Q: Which surface of the target does the binder cover? The target is a bacterial Imm33-like domain-containing protein, and the binder is a nanobody.

Target sequence: MTVVSEQIKECQDQNSIPIFPLFNQMIVISEGVLEGDFVDAVRYPSPQHMTGWWLTTNLYNNDIKTLKTIHYHHLAFKRPDLIKYLALPFGFRFLSENKMIWFDEGVLS

Starting nanobody: QLQLVESGGGLVQAGGSMRLSCAASRNIENYMMGWHRQAPGKQRELVAKIFFEYTLYADSVKGRFTISRDNTKNTVYLQMNSLKVEDTAVYYCAAQLFLGSSAYWGQGTQVTVSS

This is the structural model for those sequences.
């Protein structure tokens, strides 16, 4: 099963059409993400150079200055466990700990 | 807690320009800031949003409106160019600290575009 087929399956399970991140797009992460911590993820509508994903952990304290922007391919290399969720369209959220996925209209407004 | 005061609205001819300002009572650096509008008989709609390195625009205003912020002045702006009669609405500034939190809203400023 390829990464793309897992992404498609996840979107199909949510009755949604995938929006695939491109390898040179940028992604927003907090402390802990690259270290393997559980993530709380949100996909915001975003400019073309950004995936729209914000990945945060329990170490994030709502201080936007502590967030980092990295290339998607760097995240994909470090966190292959997350990739299957990342084609979910804008407005989707997930928690990696319990694999909970949902659409949140508040993300789009 | 956080108070938002819009200014800059008024009457403008179609094709004209206008700049709205939203002054905040506190530092807004960590807030998701936005402009919304409500025309008579319509639901309030998002016009523009700015947070982190992102800006987002409603399709109806793309290429005509620009949102910006000056964190040192705790102020958000909406530059509106090529105004149309259908842009007539009350424009509200909004601030939200994180997804799921209550938003703070200004009182609104009327923009009226005449033909």
């Amino acid at each position: 099963m390829t990464v793309v087929s897992e992404q498609i399956k996840e979107c199909q399970d949510q009755n949604s059409i995938p929006i695939f991140p491109l390898f040179n797009q940028m992604i927003v992460i907090s402390e802990g993400v690259l270290e393997g911590d559980f993530v709380d993820a949100v996909r915001y509508p975003s400019p073309q150079h950004m995936t729209g994903w914000w990945l945060t952990t329990n170490l994030y304290n709502n201080d936007i200055k502590t967030l980092k922007t990295i290339h998607y391919h760097h995240l994909a290399f470090k966190r292959p466990d997350l990739i299957k969720y990342l084609a979910l369209p804008f407005g989707f959220r997930f928690l990696s700990e319990n694999k909970m996925i949902w659409f949140d209209e508040g993300v789009l407004s | 807690q956080l108070q938002l005061v819009e200014s800059g609205g008024g009457l403008v001819q179609a094709g004209g320009s206008m700049r709205l300002s939203c002054a905040a009572s506190r530092n807004i650096e960590n807030y998701m800031m936005g402009w919304h509008r409500q025309a008579p008989g319509k639901q309030r709609e998002l016009v523009a949003k700015i947070f982190f390195e992102y800006t987002l625009y409603a399709d109806s205003v793309k290429g005509r409106f620009t949102i910006s912020r000056d964190n040192t002045k705790n102020t958000v702006y909406l530059q509106m160019n090529s105004l149309k009669v259908e842009d007539t609405a009350v424009y509200y500034c909004a601030a939200q600290l994180f997804l799921g939190s209550s938003a703070y809203w200004g009182q609104g400023t009327q923009v009226t575009v005449s033909s």

A: It covers a patch of strands and neighbouring loops that includes the target's aromatic Y44 and W54, nonpolar I64 and charged K65. The structures and the changes in binding all come from computation, with nothing measured. Numbering runs sequentially along each chain and follows no antibody scheme.

Q: Call the best design so far the reference, beginning with this one. What does the replacement F51E in CDR2 do?

A: It ranks worse. The binder's F51 rests against the target's Y44 and W54, and a charged carboxylate probably suits those rings poorly. No reliable pose emerges for the variant.

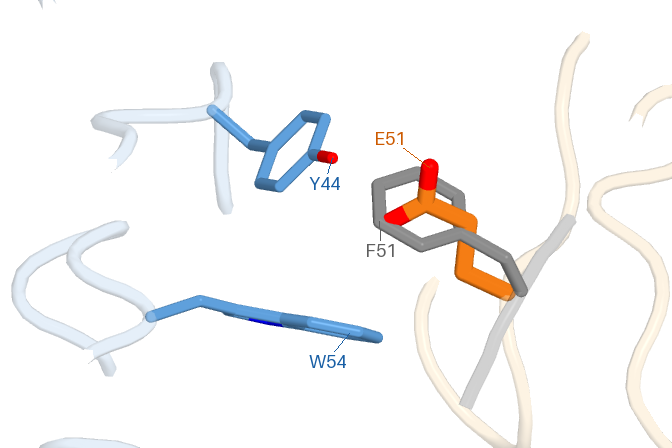
F51E laid onto the reference pose, with the old side chain gray, the new one orange, and target Y44 and W54 blue. The close-ups each come from a single predicted structure, whose polar contacts are dashed; the description keeps to bonds found in a majority of the models.

Q: What about N30D in CDR1?

A: That also ranks worse. The binder's N30 touches target D63 and hydrogen-bonds to the backbone of target I64. Aspartate has a similar shape but cannot donate a side-chain hydrogen bond and may repel D63, though its placement is uncertain.

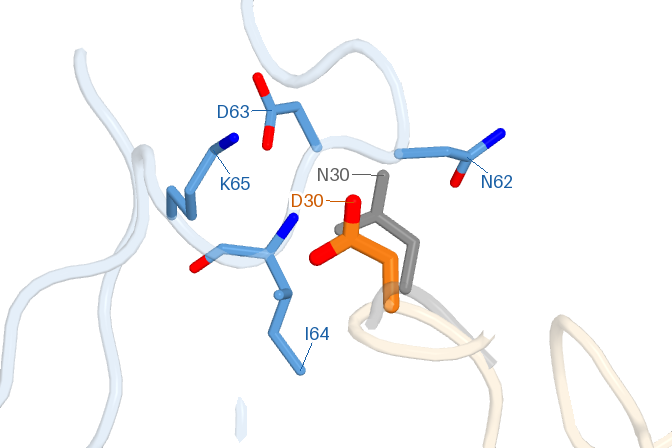
N30D laid onto the reference pose beside target N62, D63, I64 and K65.

Q: And F51S?

A: The design ranks worse, with no dependable pose. Serine is uncharged, so both replacements of binder F51 may suffer from offering too little nonpolar surface to the target's Y44 and W54.

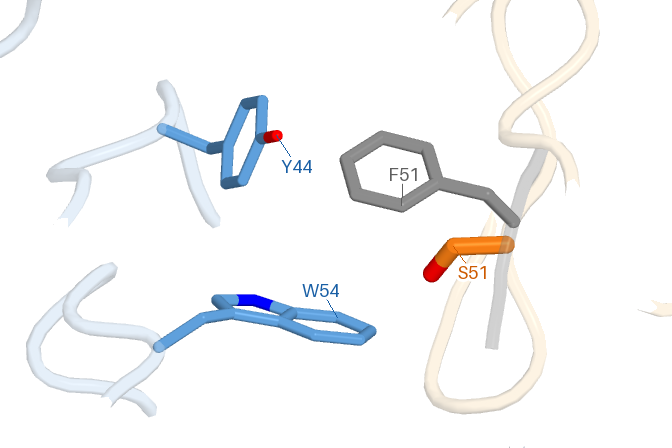
F51S beside target Y44 and W54.

Q: How do E29V and K49S fare together?

A: They rank worse. The binder's E29 forms a salt bridge with target K65, and its K49 hydrogen-bonds to the backbone of target S109. Valine cannot pair charges and serine has less reach, but the new contacts are unresolved and either could be responsible.

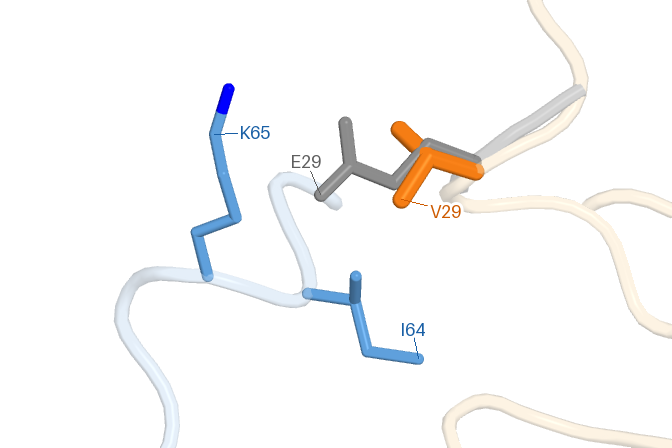
E29V laid onto the reference pose near target I64 and K65.

Q: Suppose K49S comes with Y54A and F98L?

A: That combination ranks worse. Besides shortening K49, it removes the binder's Y54 ring from the target's Y44, S46, P47, M50 and W54, and its F98 ring from target N62. Lost coverage is a plausible cause, although the pose is too doubtful to tell.

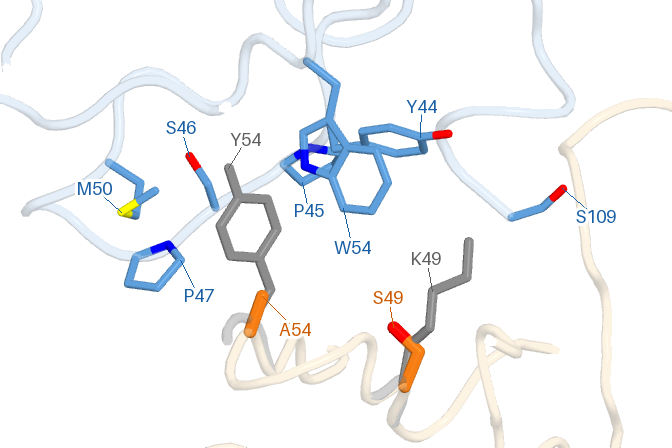
Y54A and K49S laid onto the reference pose near target Y44, P47, M50, W54 and S109.

Q: What happens with N30P?

A: It ranks worse and cannot be placed with confidence. Proline lacks the side-chain amide that bonds to the backbone of target I64, and it may also distort CDR1.

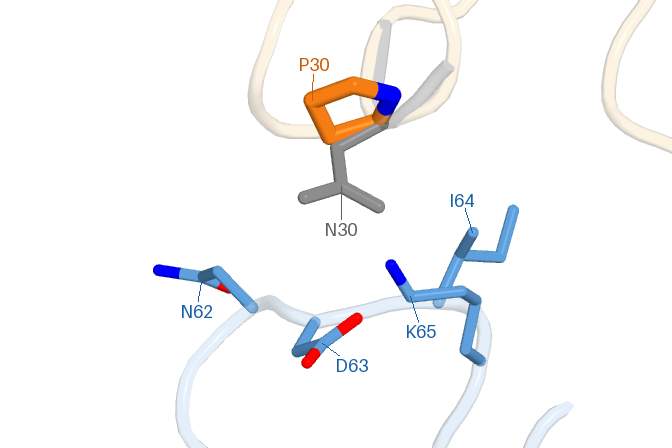
N30P laid onto the reference pose beside target N62, D63, I64 and K65.

Q: And G100A, in CDR3?

A: This ranks better and becomes the reference. Neither glycine nor alanine touches the target consistently here, so direct contact does not explain it. Alanine may restrict a flexible loop. Elsewhere, binder N30 gains a hydrogen bond to the backbone of target N62, and binder L56 and F98 reach target S46 and V42, respectively. Binder Y54 loses its packing against target W54, and binder L99 leaves target G106 and V107.

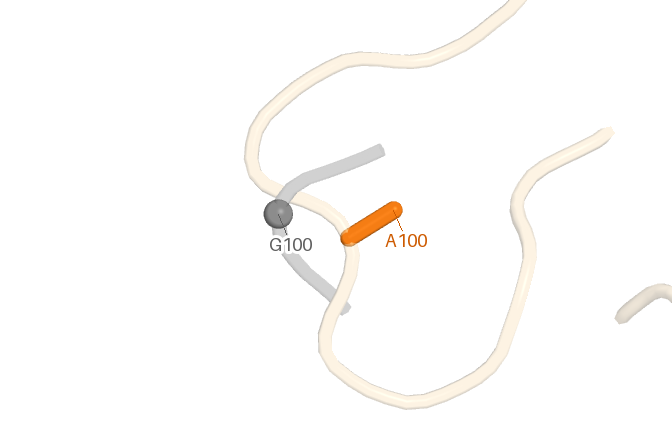
G100A, with no target residue close enough to draw.

Q: With A100 carried forward, what do N30Y, Y54V and F98A give?

A: A design that ranks far worse and has no trustworthy pose. The binder gives up N30's bonds to the target backbone, Y54's hydrogen bond to target W54, and an F98 ring that now lies against target V42, Y44, W54, T56 and Y60. Any of these could matter.

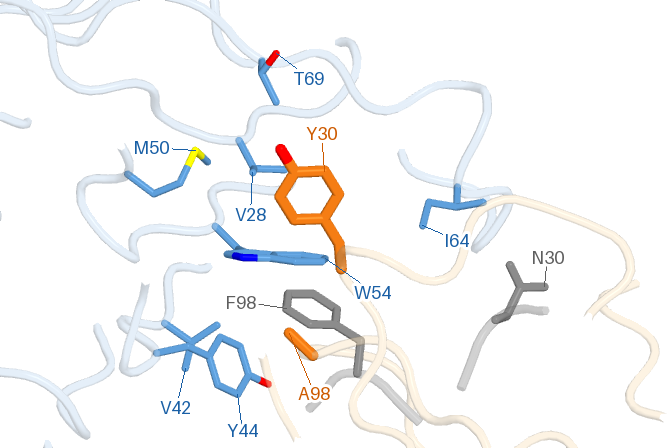
F98A and N30Y with target residues including V42, Y44, W54 and I64.

Q: What about F52M, E53F and L56F, all in CDR2?

A: Together they rank far worse. Binder F52 sits among the target's nonpolar V28, W54, I64 and L67, binder E53 only grazes target T69, and binder L56 meets target P45 and S46. Methionine may fill that cluster less well, or the added rings may crowd the loop. The variant's structure remains uncertain.

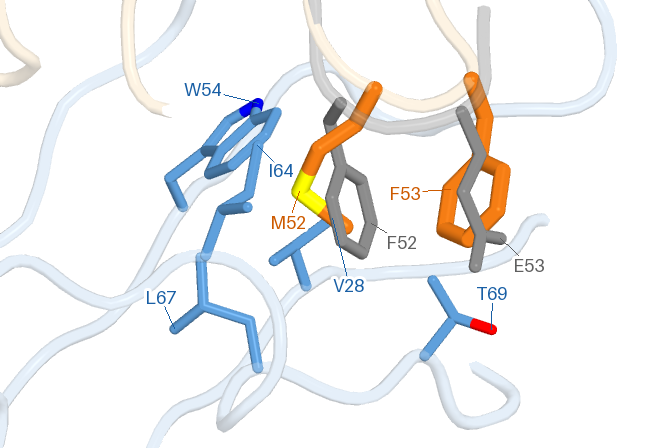
F52M and E53F near target V28, W54, I64, L67 and T69.

Q: How does N30L do alone?

A: It ranks far worse, without a settled pose. Leucine is close to asparagine in size but cannot make its hydrogen bonds to the backbone of target N62 and I64. Along with aspartate and proline, this suggests that the amide itself matters.

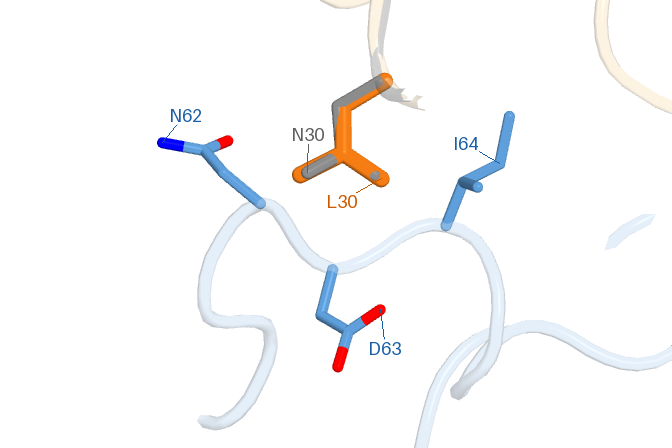
N30L laid onto the reference pose beside target N62, D63 and I64.

Q: And E29W, M32H and L56Y?

A: These rank far worse too. They remove the charge paired with target K65, put a polar ring where methionine touches target Y44, and add bulk near target P45 and S46. Where the new side chains go is unclear, as is each one's share of the loss.

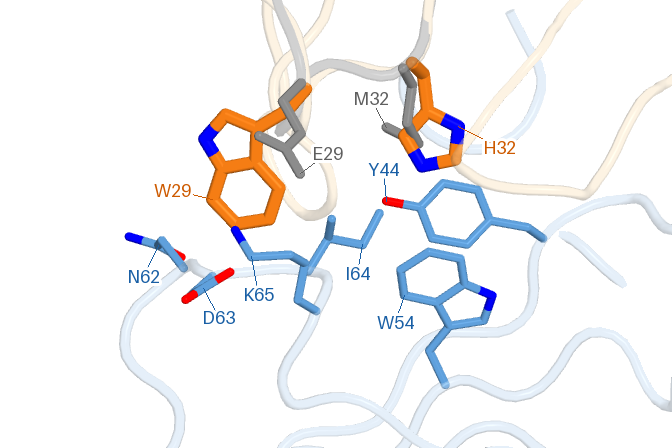
E29W and M32H laid onto the reference pose near target Y44, W54 and K65.

Q: What comes of Y54L with L99D?

A: The pair ranks far worse. Binder Y54 touches target P47 and M50 and hydrogen-bonds to target W54. Binder L99 lies on target V42, with its backbone bonded to target Y44. A charge beside that valine may be costly, but no firm pose supports the idea.

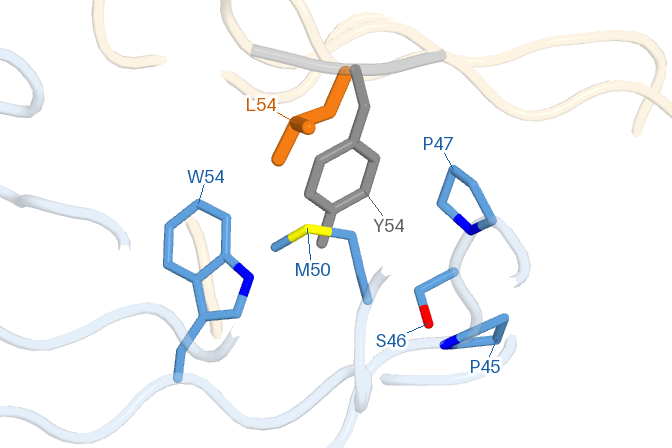
Y54L laid onto the reference pose near target P47, M50 and W54.

Q: How about N30F, F51M and L99G?

A: That design ranks far worse, and its contacts cannot be reliably assigned. Losing the binder's N30 amide could be enough, given the single replacements there. It also changes the side chain against target W54 and removes the one against target V42.

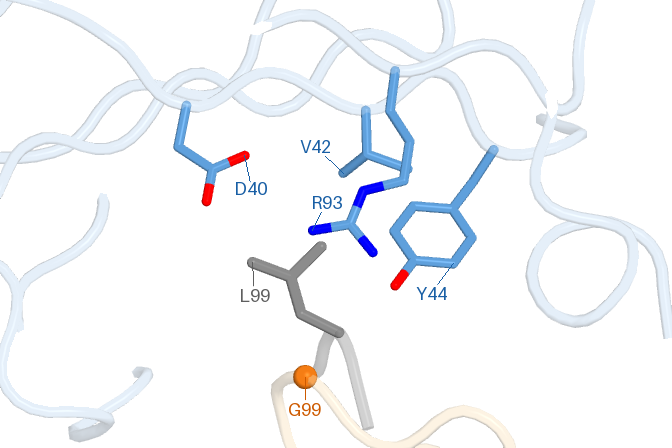
L99G laid onto the reference pose near target D40, V42, Y44 and R93.

Q: And Y54P with L99W?

A: Again the design ranks far worse. Proline cannot keep tyrosine's hydrogen bond to target W54, and tryptophan may be too large for leucine's place by target V42. Both are tentative explanations, since the pose is unreliable.

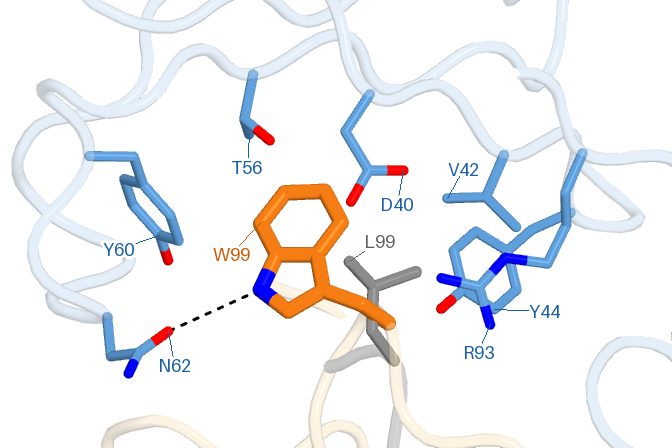
L99W with target residues including D40, V42, Y44 and R93.

Q: What do E29D and K49Y do?

A: They rank far worse. Aspartate keeps the charge but may fall short of target K65, while tyrosine may not reproduce lysine's bond to the backbone of target S109. The prediction places neither securely.

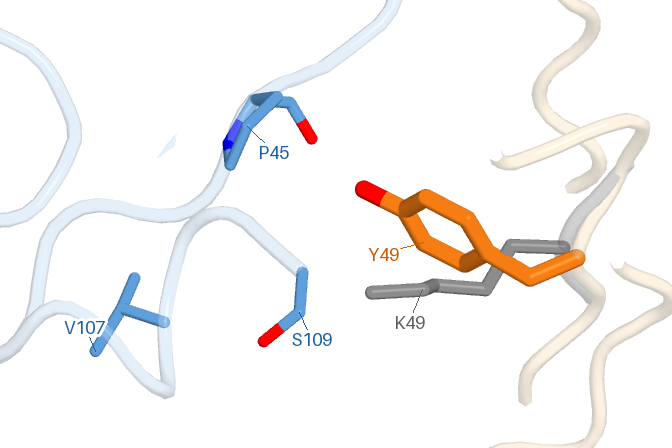
K49Y laid onto the reference pose near target P45, V107 and S109.

Q: What about Y54L, Q96R and F98V?

A: This design ranks far better and is the new reference. Binder Q96 only brushes target G106, whereas R96 forms a salt bridge with target D104 and hydrogen-bonds to the target's Y44 and G106 backbone, despite the like charge of target R93 nearby. Binder L54 keeps contact with target M50. The smaller binder V98 still touches target W54, and its backbone bonds to target Y44.

Binder L99 leaves target V42 and switches its backbone bond from target Y44 to R93. Arginine's polar network is a likely contributor, but the three replacements arrive together, so none can be credited alone.

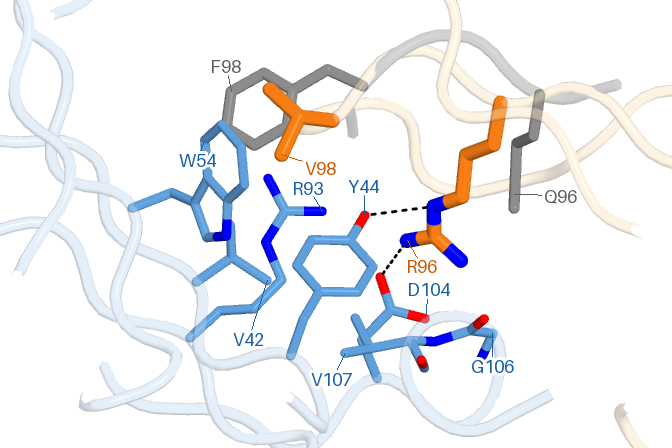
F98V and Q96R with target residues including Y44, W54, R93, D104 and G106.

Q: From there, what do F52E and R96S give?

A: The result ranks far worse. Binder S96 has no lasting contact, so the links to target D104, Y44 and G106 vanish. Binder E52 touches target I64 where phenylalanine touches target W54, bringing a charge to a nonpolar patch. Binder V98 also loses its backbone bond to target Y44. Either replacement could account for the drop.

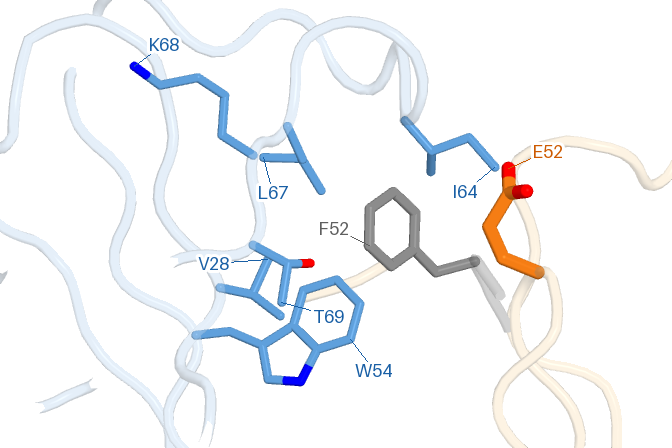
F52E near target V28, W54, I64, L67, K68 and T69.

Q: And F51M with F52W?

A: The pair ranks better, and both are kept. Binder M51 stays against target W54 but loses phenylalanine's contact with target I64. Binder F52 touches only target W54 in the reference, while W52 also reaches the target's V28, I64, L67, K68 and T69. Binder M32 gains contact with target W54 too. The larger ring plausibly fills the patch better, perhaps with flexible methionine making room.

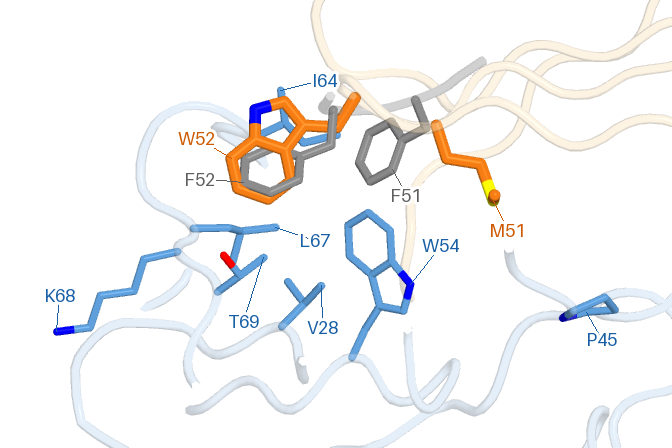
F52W and F51M with target residues including V28, W54, I64, L67 and T69.

Q: Which design is best overall?

A: The one carrying F51M, F52W, Y54L, Q96R, F98V and G100A. It ranks far better than the start, and its interface is predicted with confidence.

Its sequence: QLQLVESGGGLVQAGGSMRLSCAASRNIENYMMGWHRQAPGKQRELVAKIMWELTLYADSVKGRFTISRDNTKNTVYLQMNSLKVEDTAVYYCAARLVLASSAYWGQGTQVTVSS

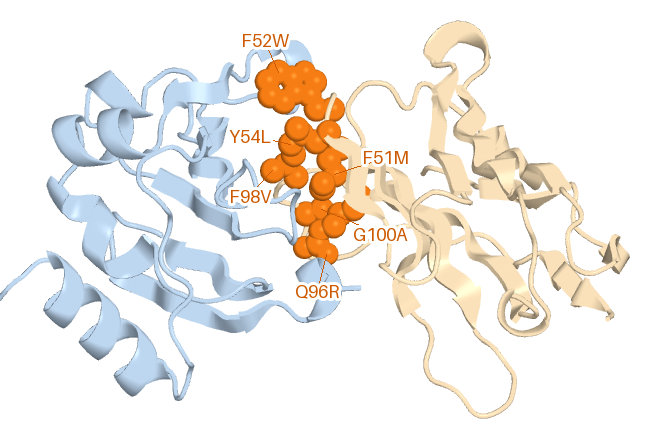
The whole final complex, with the target pale blue, the binder pale orange and side chains that differ from the start as orange spheres.

Q: So what does this target want from a binder?

A: The predictions favor nonpolar cover around target W54, supplied by the binder's M32, M51, V98 and large aromatic W52. Binder L54 and L56 extend that cover over the target loop from P45 to M50.

They also favor specific polar partners: an amide at binder position 30 for the backbone of target N62 and I64, glutamate at 29 for target K65, and arginine at 96 for target D104, Y44 and G106. The backbone of binder residues 98 to 100 bonds to target Y44 and R93, with alanine preferred over glycine at 100. The binder's framework H36 bonds to the backbone of target S109.

They disfavor replacing binder N30 or putting glutamate or serine at 51. Acidic side chains at 52 or 99 and a short one at 96 also look unfavorable, though that evidence comes only from combined replacements.